# Nanobody edits against a putative Fis-like DNA-binding protein

The target was a putative Fis-like DNA-binding protein from Gammaproteobacteria.

Target sequence: MNTAEALMADAPIELTSPITEPTPAASQNQSLRDCVEQAMSNYFKHLDGQSVSAVYDLVMAEVEAPMLEVVMKYTRHNQTKAAQVLGLNRGTLRKKLKQYGLL

Starting nanobody, numbered sequentially along the chain: QVQLVESGGGLVQAGGSLRLSCGASGTTHPIPEMGWYRQASGKQRELVASIITGYAPNYADSVKGRFTISRDNAKNTVYLQMNSLKPEDTAVYYCKAVVSAFGLLNVYWGQGTQVTVSS

Folding the sequences together gives this model.
């Protein structure tokens, strides 16, 4: 069963009975590292052994775009402040924003 | 459930053109990657072209300059324009989509569409 479509964090820890472990949860114990590892492991597991390229780009797009979105929102779309928060020069930030269609 | 449906395959003479389509349905989650693979009889399935959000399309060397991949995000549909077709392009062409959902990158494949290029 792969139905956790409406995944909402359950408050204090919901992962209950081993037979039913549902379903409705984002794991509150997962680190960011664990999430990346799990996503990539799942990706490779379901490739049926096919060769792939550009996995770096795929994973970076899934991580970097939302990071940029959050920081831009936090800084109220002030690119100078966003670059400072991210530790990037402004030209680099602007290039990445254009790359993901966030300008 | 996520389903990929390819269309546009067929028989064509060398030098001709075909346009493949693959529509993804059954999800509202992001699809960061869509692409095309092909498998000729007796050979391993190989990448033809792919599009990853935010990046330029990627092509196998054997098809660069002849094939063009494009994507309509509103329709979750990927296309492969195949020009200057050669007998060596004869294969079953499979659509691939990677759906980002529930903390996973979930890979889906279509059933395939036959492309046959006669000399």
């Amino acid at each position: 069963m792969n139905t956790a479509e409406a995944l909402m964090a359950d408050a204090p820890i919901e992962l209950t009975s081993p037979i039913t472990e549902p379903t409705p949860a984002a794991s509150q114990n997962q680190s960011l590292r664990d999430c990346v590892e799990q996503a990539m492991s799942n990706y490779f597991k379901h490739l049926d052994g096919q060769s792939v390229s550009a996995v770096y780009d795929l994973v970076m797009a899934e991580v970097e775009a939302p990071m940029l979105e959050v920081v831009m929102k936090y800084t109220r779309h002030n690119q100078t402040k966003a670059a400072q928060v991210l530790g990037l020069n402004r030209g680099t930030l602007r290039k990445k924003l254009k790359q993901y269609g966030l300008l | 459930q996520v389903q990929l449906v390819e269309s546009g395959g067929g028989l064509v003479q060398a030098g001709g053109s075909l346009r493949l389509s693959c529509g993804a349905s059954g999800t509202t989650h992001p699809i960061p990657e869509m692409g095309w693979y092909r498998q000729a009889s007796g050979k391993q399935r190989e990448l033809v072209a792919s599009i990853i959000t935010g990046y330029a399309p990627n092509y196998a060397d054997s098809v660069k300059g002849r094939f063009t991949i494009s994507r309509d995000n509103a329709k979750n549909t990927v296309y492969l324009q195949m020009n200057s077709l050669k007998p060596e392009d004869t294969a079953v062409y499979y659509c691939k989509a990677v759906v980002s959902a529930f903390g996973l990158l979930n890979v889906y494949w279509g059933q395939g569409t036959q492309v046959t290029v006669s000399s």

All structures and binding outcomes here were predicted by computation, and none was measured.

## CDR contacts around target L58

The first mutant combined I52L and V98S. In the starting nanobody, the initial baseline, I52 (CDR2) packed against target A54, D57 and L58, and V98 (CDR3) against target Y43 and L58. The mutant's predicted interaction lost strength against the baseline. It could not be placed reliably on the target, perhaps because both edits disturbed the nonpolar cover over target L58.

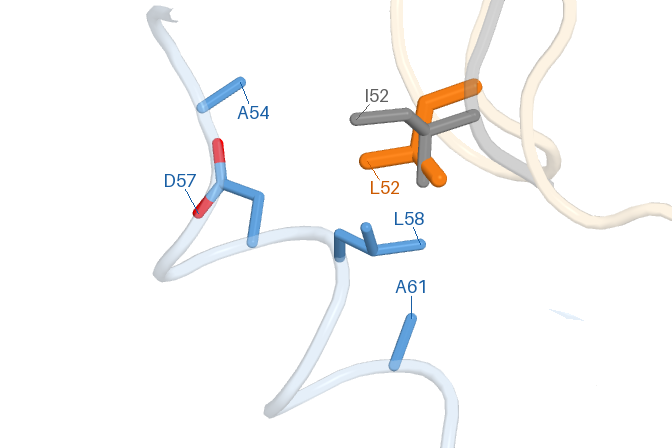
I52L near target A54, D57, L58 and A61, with the old side chain in gray, the new in orange and the target in blue. Each close-up shows one of several predicted models, with close polar atoms joined by dashes; some don't hold up in repeat predictions, and the text doesn't count them.

The next mutant paired I52L with E33L and T53I. E33 (CDR1) had grazed target Y43 and L58, and T53 (CDR2) target A61 and Y100. Predicted binding deteriorated, and the binding mode was uncertain. The shared I52L may have fitted poorly, but it was never tested alone.

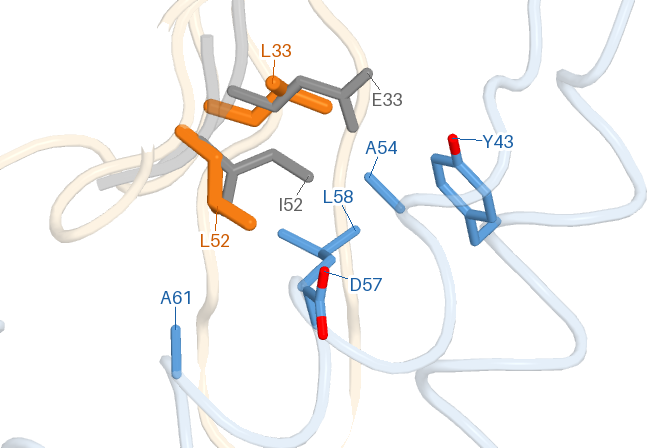
I52L and E33L with target Y43, A54, D57, L58 and A61.

## The CDR2 turn and the CDR3 loop

G54N and N106G changed a CDR2 glycine whose backbone hydrogen-bonded to target Q99 and a CDR3 asparagine that brushed target N42. Binding was predicted to be greatly weakened relative to the baseline, with no dependable pose. Glycine permits backbone angles that other residues resist, so its loss may have distorted the turn.

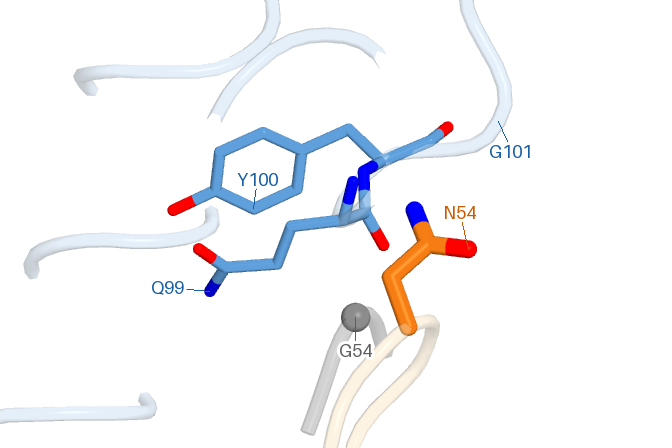
G54N, laid onto the earlier design's pose, with target Q99, Y100 and G101.

Y55D and L104R came next. Y55 (CDR2) had packed against target D57 and hydrogen-bonded to target Q99, while L104 (CDR3) rested on target Q38 and N42. The modelled interaction lost strength, and its geometry was unresolved. Both edits replaced packing surface with charge, and an aspartate could have been repelled by target D57.

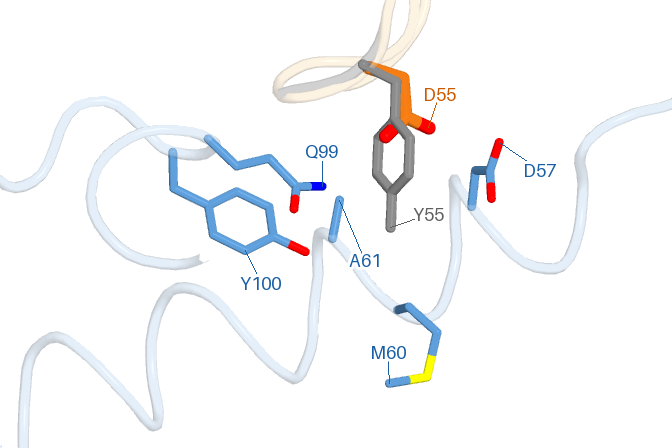
Y55D, laid onto the earlier design's pose, with target D57, M60, A61, Q99 and Y100.

P32N and F102E replaced a CDR1 proline lying against target L58 and E62 and a CDR3 phenylalanine with no persistent partner. Predicted binding deteriorated, and no trustworthy complex emerged. Removing the proline may have cost both packing and loop rigidity.

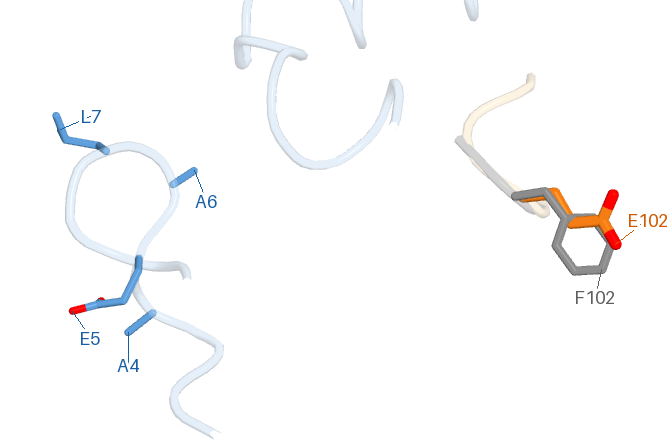
F102E with target A4, E5, A6 and L7.

Y55W and V107H altered the tyrosine beside target D57 and Q99 and a CDR3 valine that packed against target Y43 and L47. The binding prediction improved, and this mutant became the baseline. W55 packed against target D57 and M60 and hydrogen-bonded to target Y100 and the D57 backbone. H107 kept the valine's contacts, added target H46 and hydrogen-bonded to the target Y43 backbone. Rings that combine packing with hydrogen bonding probably outweighed the contacts lost elsewhere, from binder R45, N58 and K96 to target Q50, S53 and Y43, respectively.

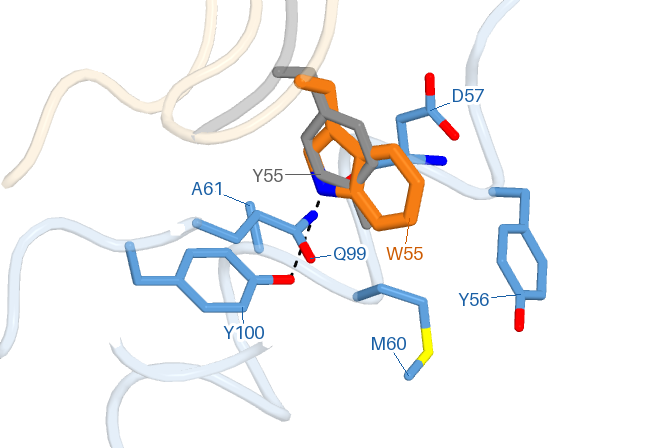
Y55W with target Y56, D57, M60, A61, Q99 and Y100.

F102W and Y108I both lay in CDR3, where F102 now skimmed target E21, P24 and A25 and Y108 had no lasting contact. The predicted interaction lost strength against the new baseline. W102 packed against target E21, I108 remained unengaged, and binder N58 regained its bond to target S53. However, binder Y37 lost its hydrogen bond to the target S51 backbone and W55 left target M60, suggesting an unfavorable shift of the interface.

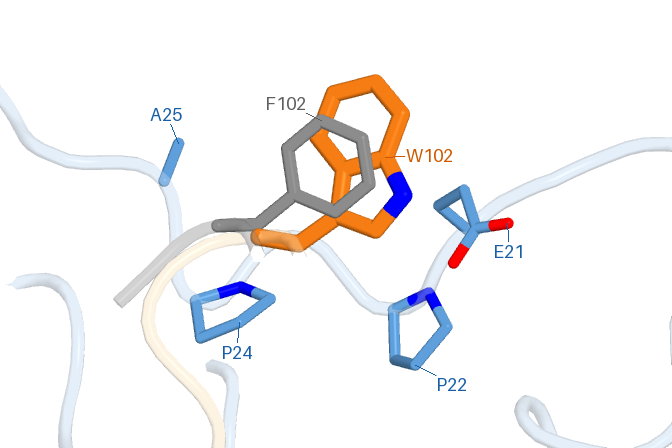
F102W with target E21, P22, P24 and A25.

## The target's S53–D57 stretch and flanking helices

I52V and N58R both fell in CDR2. I52 had covered target A54, D57 and L58, whereas N58 only brushed target S53 and A54. Predicted binding improved, and both edits were carried forward. V52 retained target D57 and L58, and W55 gained target Y56. R58 packed along target S53 and A54, hydrogen-bonded to the S53 backbone and formed a salt bridge with target D57. A long, positive side chain plausibly suited this acidic site, although the smaller valine may also have helped.

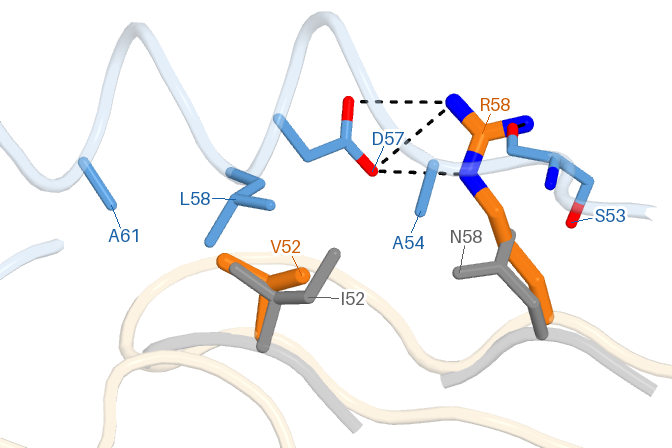
I52V and N58R with target S53, A54, D57, L58 and A61.

G54P and S100T changed the glycine bonded to target Q99 and a CDR3 serine that hydrogen-bonded to target E62. Modelled binding was greatly weakened, and the nanobody found no reliable position. Proline restricts the backbone and lacks an amide hydrogen, so it may have disrupted the turn, though threonine's added bulk could also have mattered.

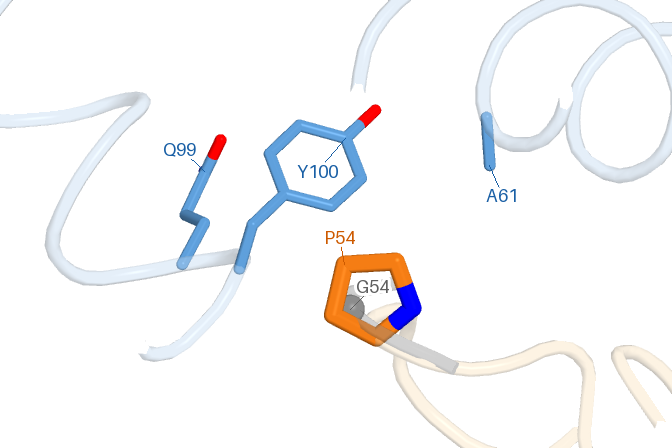
G54P with target A61, Q99 and Y100.

R58N and H107V restored two starting residues, replacing the arginine paired with target D57 and the histidine against target Y43, H46 and L47. The predicted interaction lost strength. N58 hydrogen-bonded to target S53 and V107 packed against target Y43 and H46, but the salt bridge and both bonds to the target backbone were gone. Renewed contacts from binder R45 and K96 apparently did not compensate.

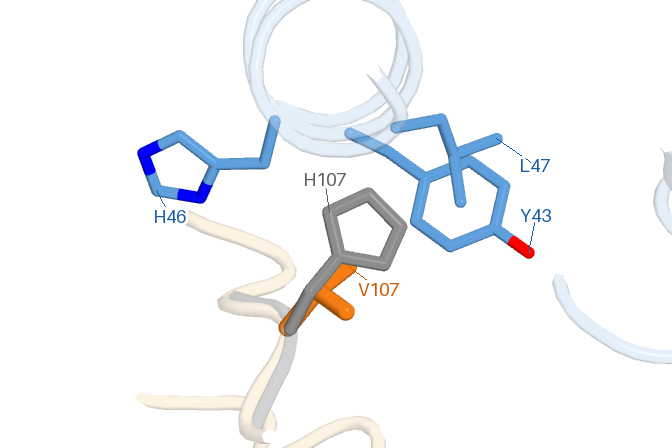
H107V with target Y43, H46 and L47.

T53S, L105F and H107I changed the threonine grazing target A61 and Y100, a CDR3 leucine against target A39, Y43 and L58, and the histidine bonded to the target Y43 backbone. Predicted binding deteriorated. Binder S53 remained marginal, F105 additionally reached target V59 and E62, and I107 kept the packing without the hydrogen bond. That missing bond or crowding by phenylalanine may explain why broader contact did not help.

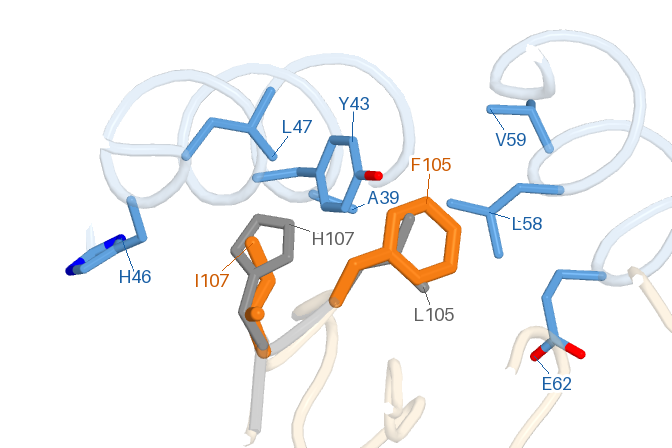
L105F and H107I with target A39, Y43, H46, L47, L58, V59 and E62.

## CDR3 along the target's C35–H46 helix

S50E and L104M replaced a CDR2 serine that barely reached target A54 and the leucine on target Q38 and N42. The binding prediction was greatly weakened relative to the baseline, with no credible pose. Glutamate may have been too large or too negative near target A54 and D57, and flexible methionine may have packed less well than leucine.

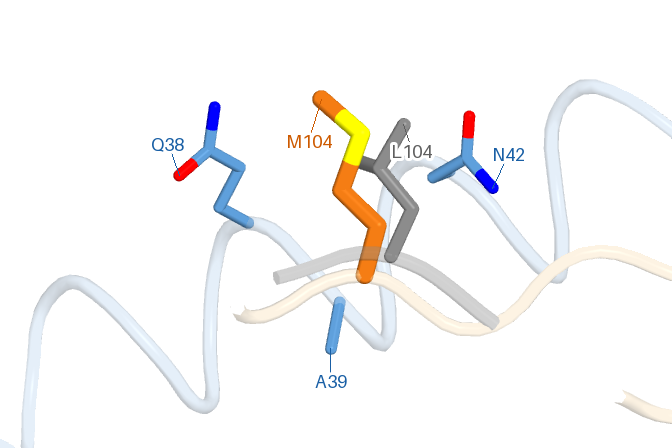
L104M with target Q38, A39 and N42.

K96Y and G103Y put tyrosines at two CDR3 positions that had only grazed the target, K96 at target L47 and G103 at target C35 and A39. The predicted interaction lost much of its strength. Y96 found no stable partner, while Y103 packed against target C35 and binder L47 met target V52. R58 stopped packing against target S53 and H107 against target H46, so the bulky rings may have displaced the nanobody.

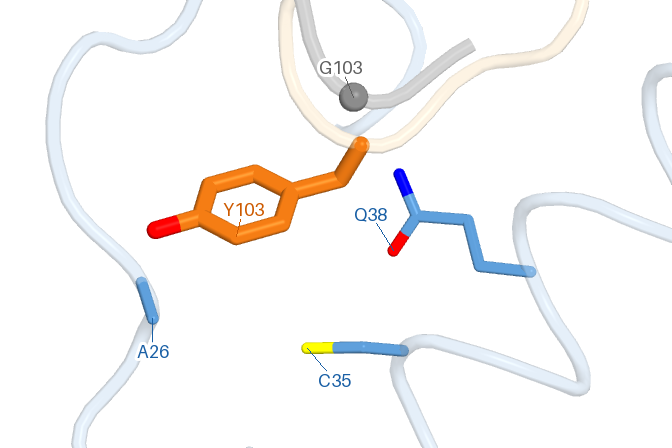
G103Y with target A26, C35 and Q38.

## CDR2 beside target Y56, D57 and M60

W55T and L104Q removed the tryptophan spanning target Y56, D57, M60 and Y100 and the leucine on target Q38 and N42. Predicted binding deteriorated sharply, and the arrangement of the complex was uncertain. Both edits exchanged hydrophobic surface for polar groups, probably loosening two separate patches.

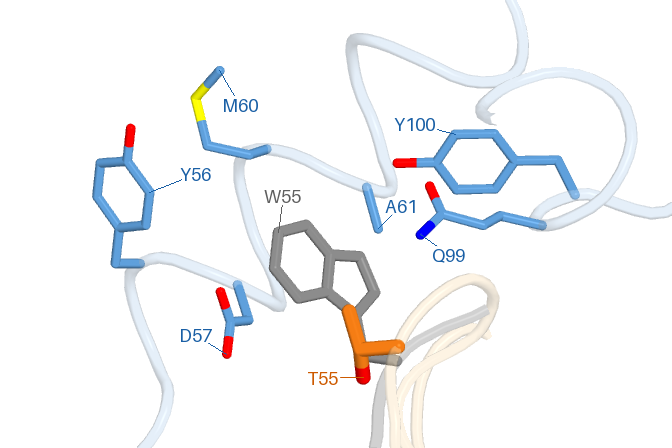
W55T with target Y56, D57, M60, A61, Q99 and Y100.

G54Y, W55G and H107I replaced residues hydrogen-bonded to target Q99, D57 and Y100, and Y43, respectively. Binding was predicted to be greatly weakened, again without a reliable pose. Moving the aromatic ring one position earlier apparently did not reproduce the glycine–tryptophan fit, though the histidine was lost too.

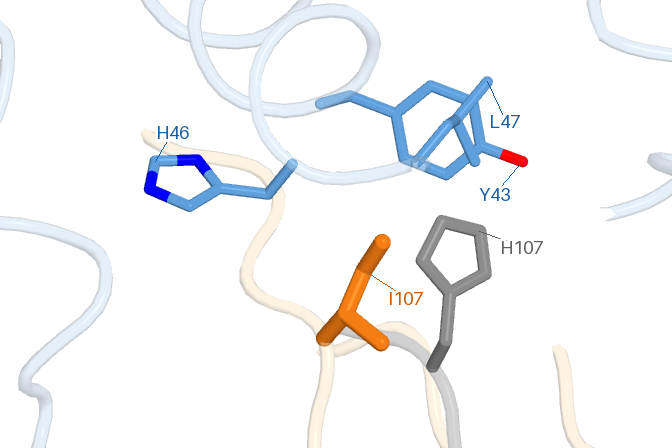
H107I with target Y43, H46 and L47.

P30R and W55G changed a CDR1 proline at the edge of target E62 and the tryptophan against target Y56, D57 and M60. The modelled interaction lost a great deal of strength. R30 packed against target E62 and formed a salt bridge with it, but G55 only brushed target D57. The new charge pair seemingly could not replace the tryptophan's packing and hydrogen bonds.

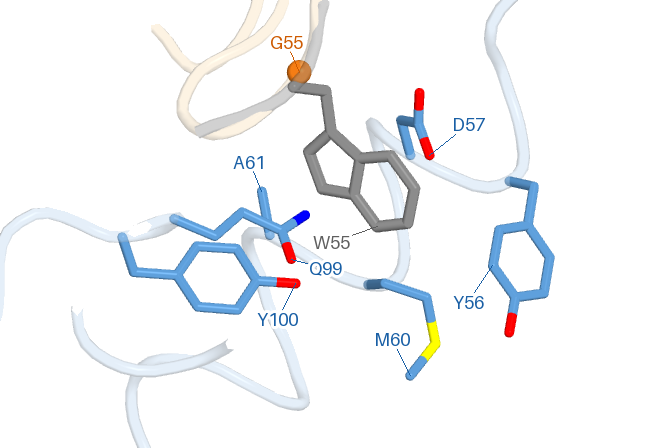
W55G with target Y56, D57, M60, A61, Q99 and Y100.

S50T, R58K and F102Y changed the serine near target A54, the arginine engaging target S53, A54 and D57, and a phenylalanine then lacking a steady partner. Predicted binding improved, and all three edits were kept. K58 preserved the packing and salt bridge without the backbone hydrogen bond, T50 lightly touched target S53 and A54, and Y102 stayed unengaged. These contacts did not explain the gain.

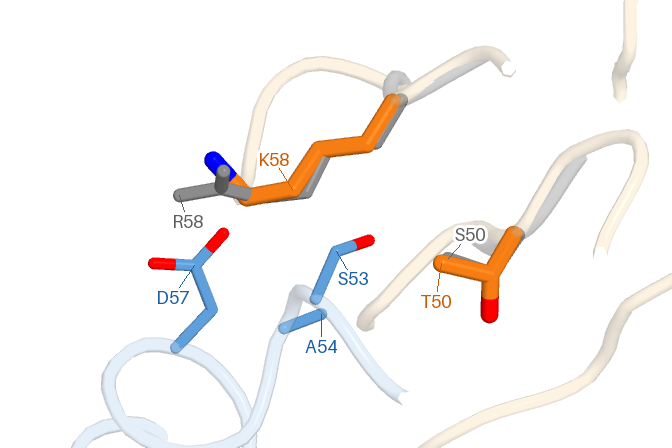
R58K and S50T with target S53, A54 and D57.

## The interface as a whole

The best design carried S50T, I52V, Y55W, N58K, F102Y and V107H. It was predicted to bind far better than the starting nanobody, with a confidently modelled interface.

Final sequence: QVQLVESGGGLVQAGGSLRLSCGASGTTHPIPEMGWYRQASGKQRELVATIVTGWAPKYADSVKGRFTISRDNAKNTVYLQMNSLKPEDTAVYYCKAVVSAYGLLNHYWGQGTQVTVSS

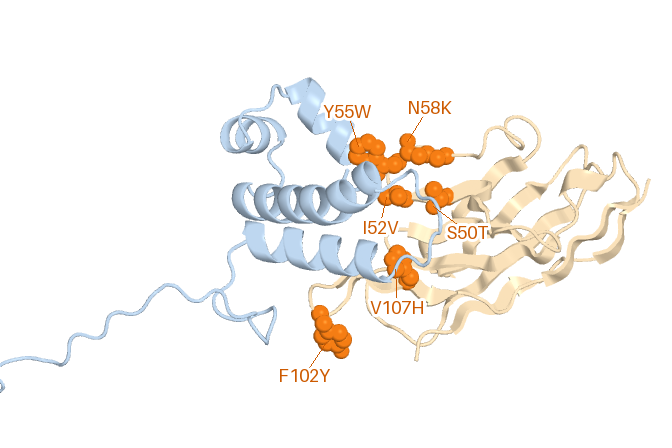
The final complex, with the target in pale blue, the binder in pale orange and side chains that differ from the start as orange spheres.

Because edits always came in groups, preferences at single positions remained inferences. In CDR2, the predictions favored G54, its backbone bonded to target Q99, followed by W55, a large ring reaching target Y56, D57, M60 and Y100. They also favored lysine or arginine at binder position 58, opposite target D57.

Around target L58 and Y43, the favored design offered compact nonpolar side chains from P32, V52, V98 and L105, with H107 adding packing and a bond to the target Y43 backbone. Binder L104 covered target Q38 and N42, S100 hydrogen-bonded to target E62, and framework Y37 and W109 met target Q50.

The predictions disfavored mutants that replaced binder G54 or L104, shrank position 55, put acids at 50 or 55, or added bulk at 96 and 103. Extra contacts from CDR1 or CDR3 did not improve predicted binding when they came at the expense of established ones.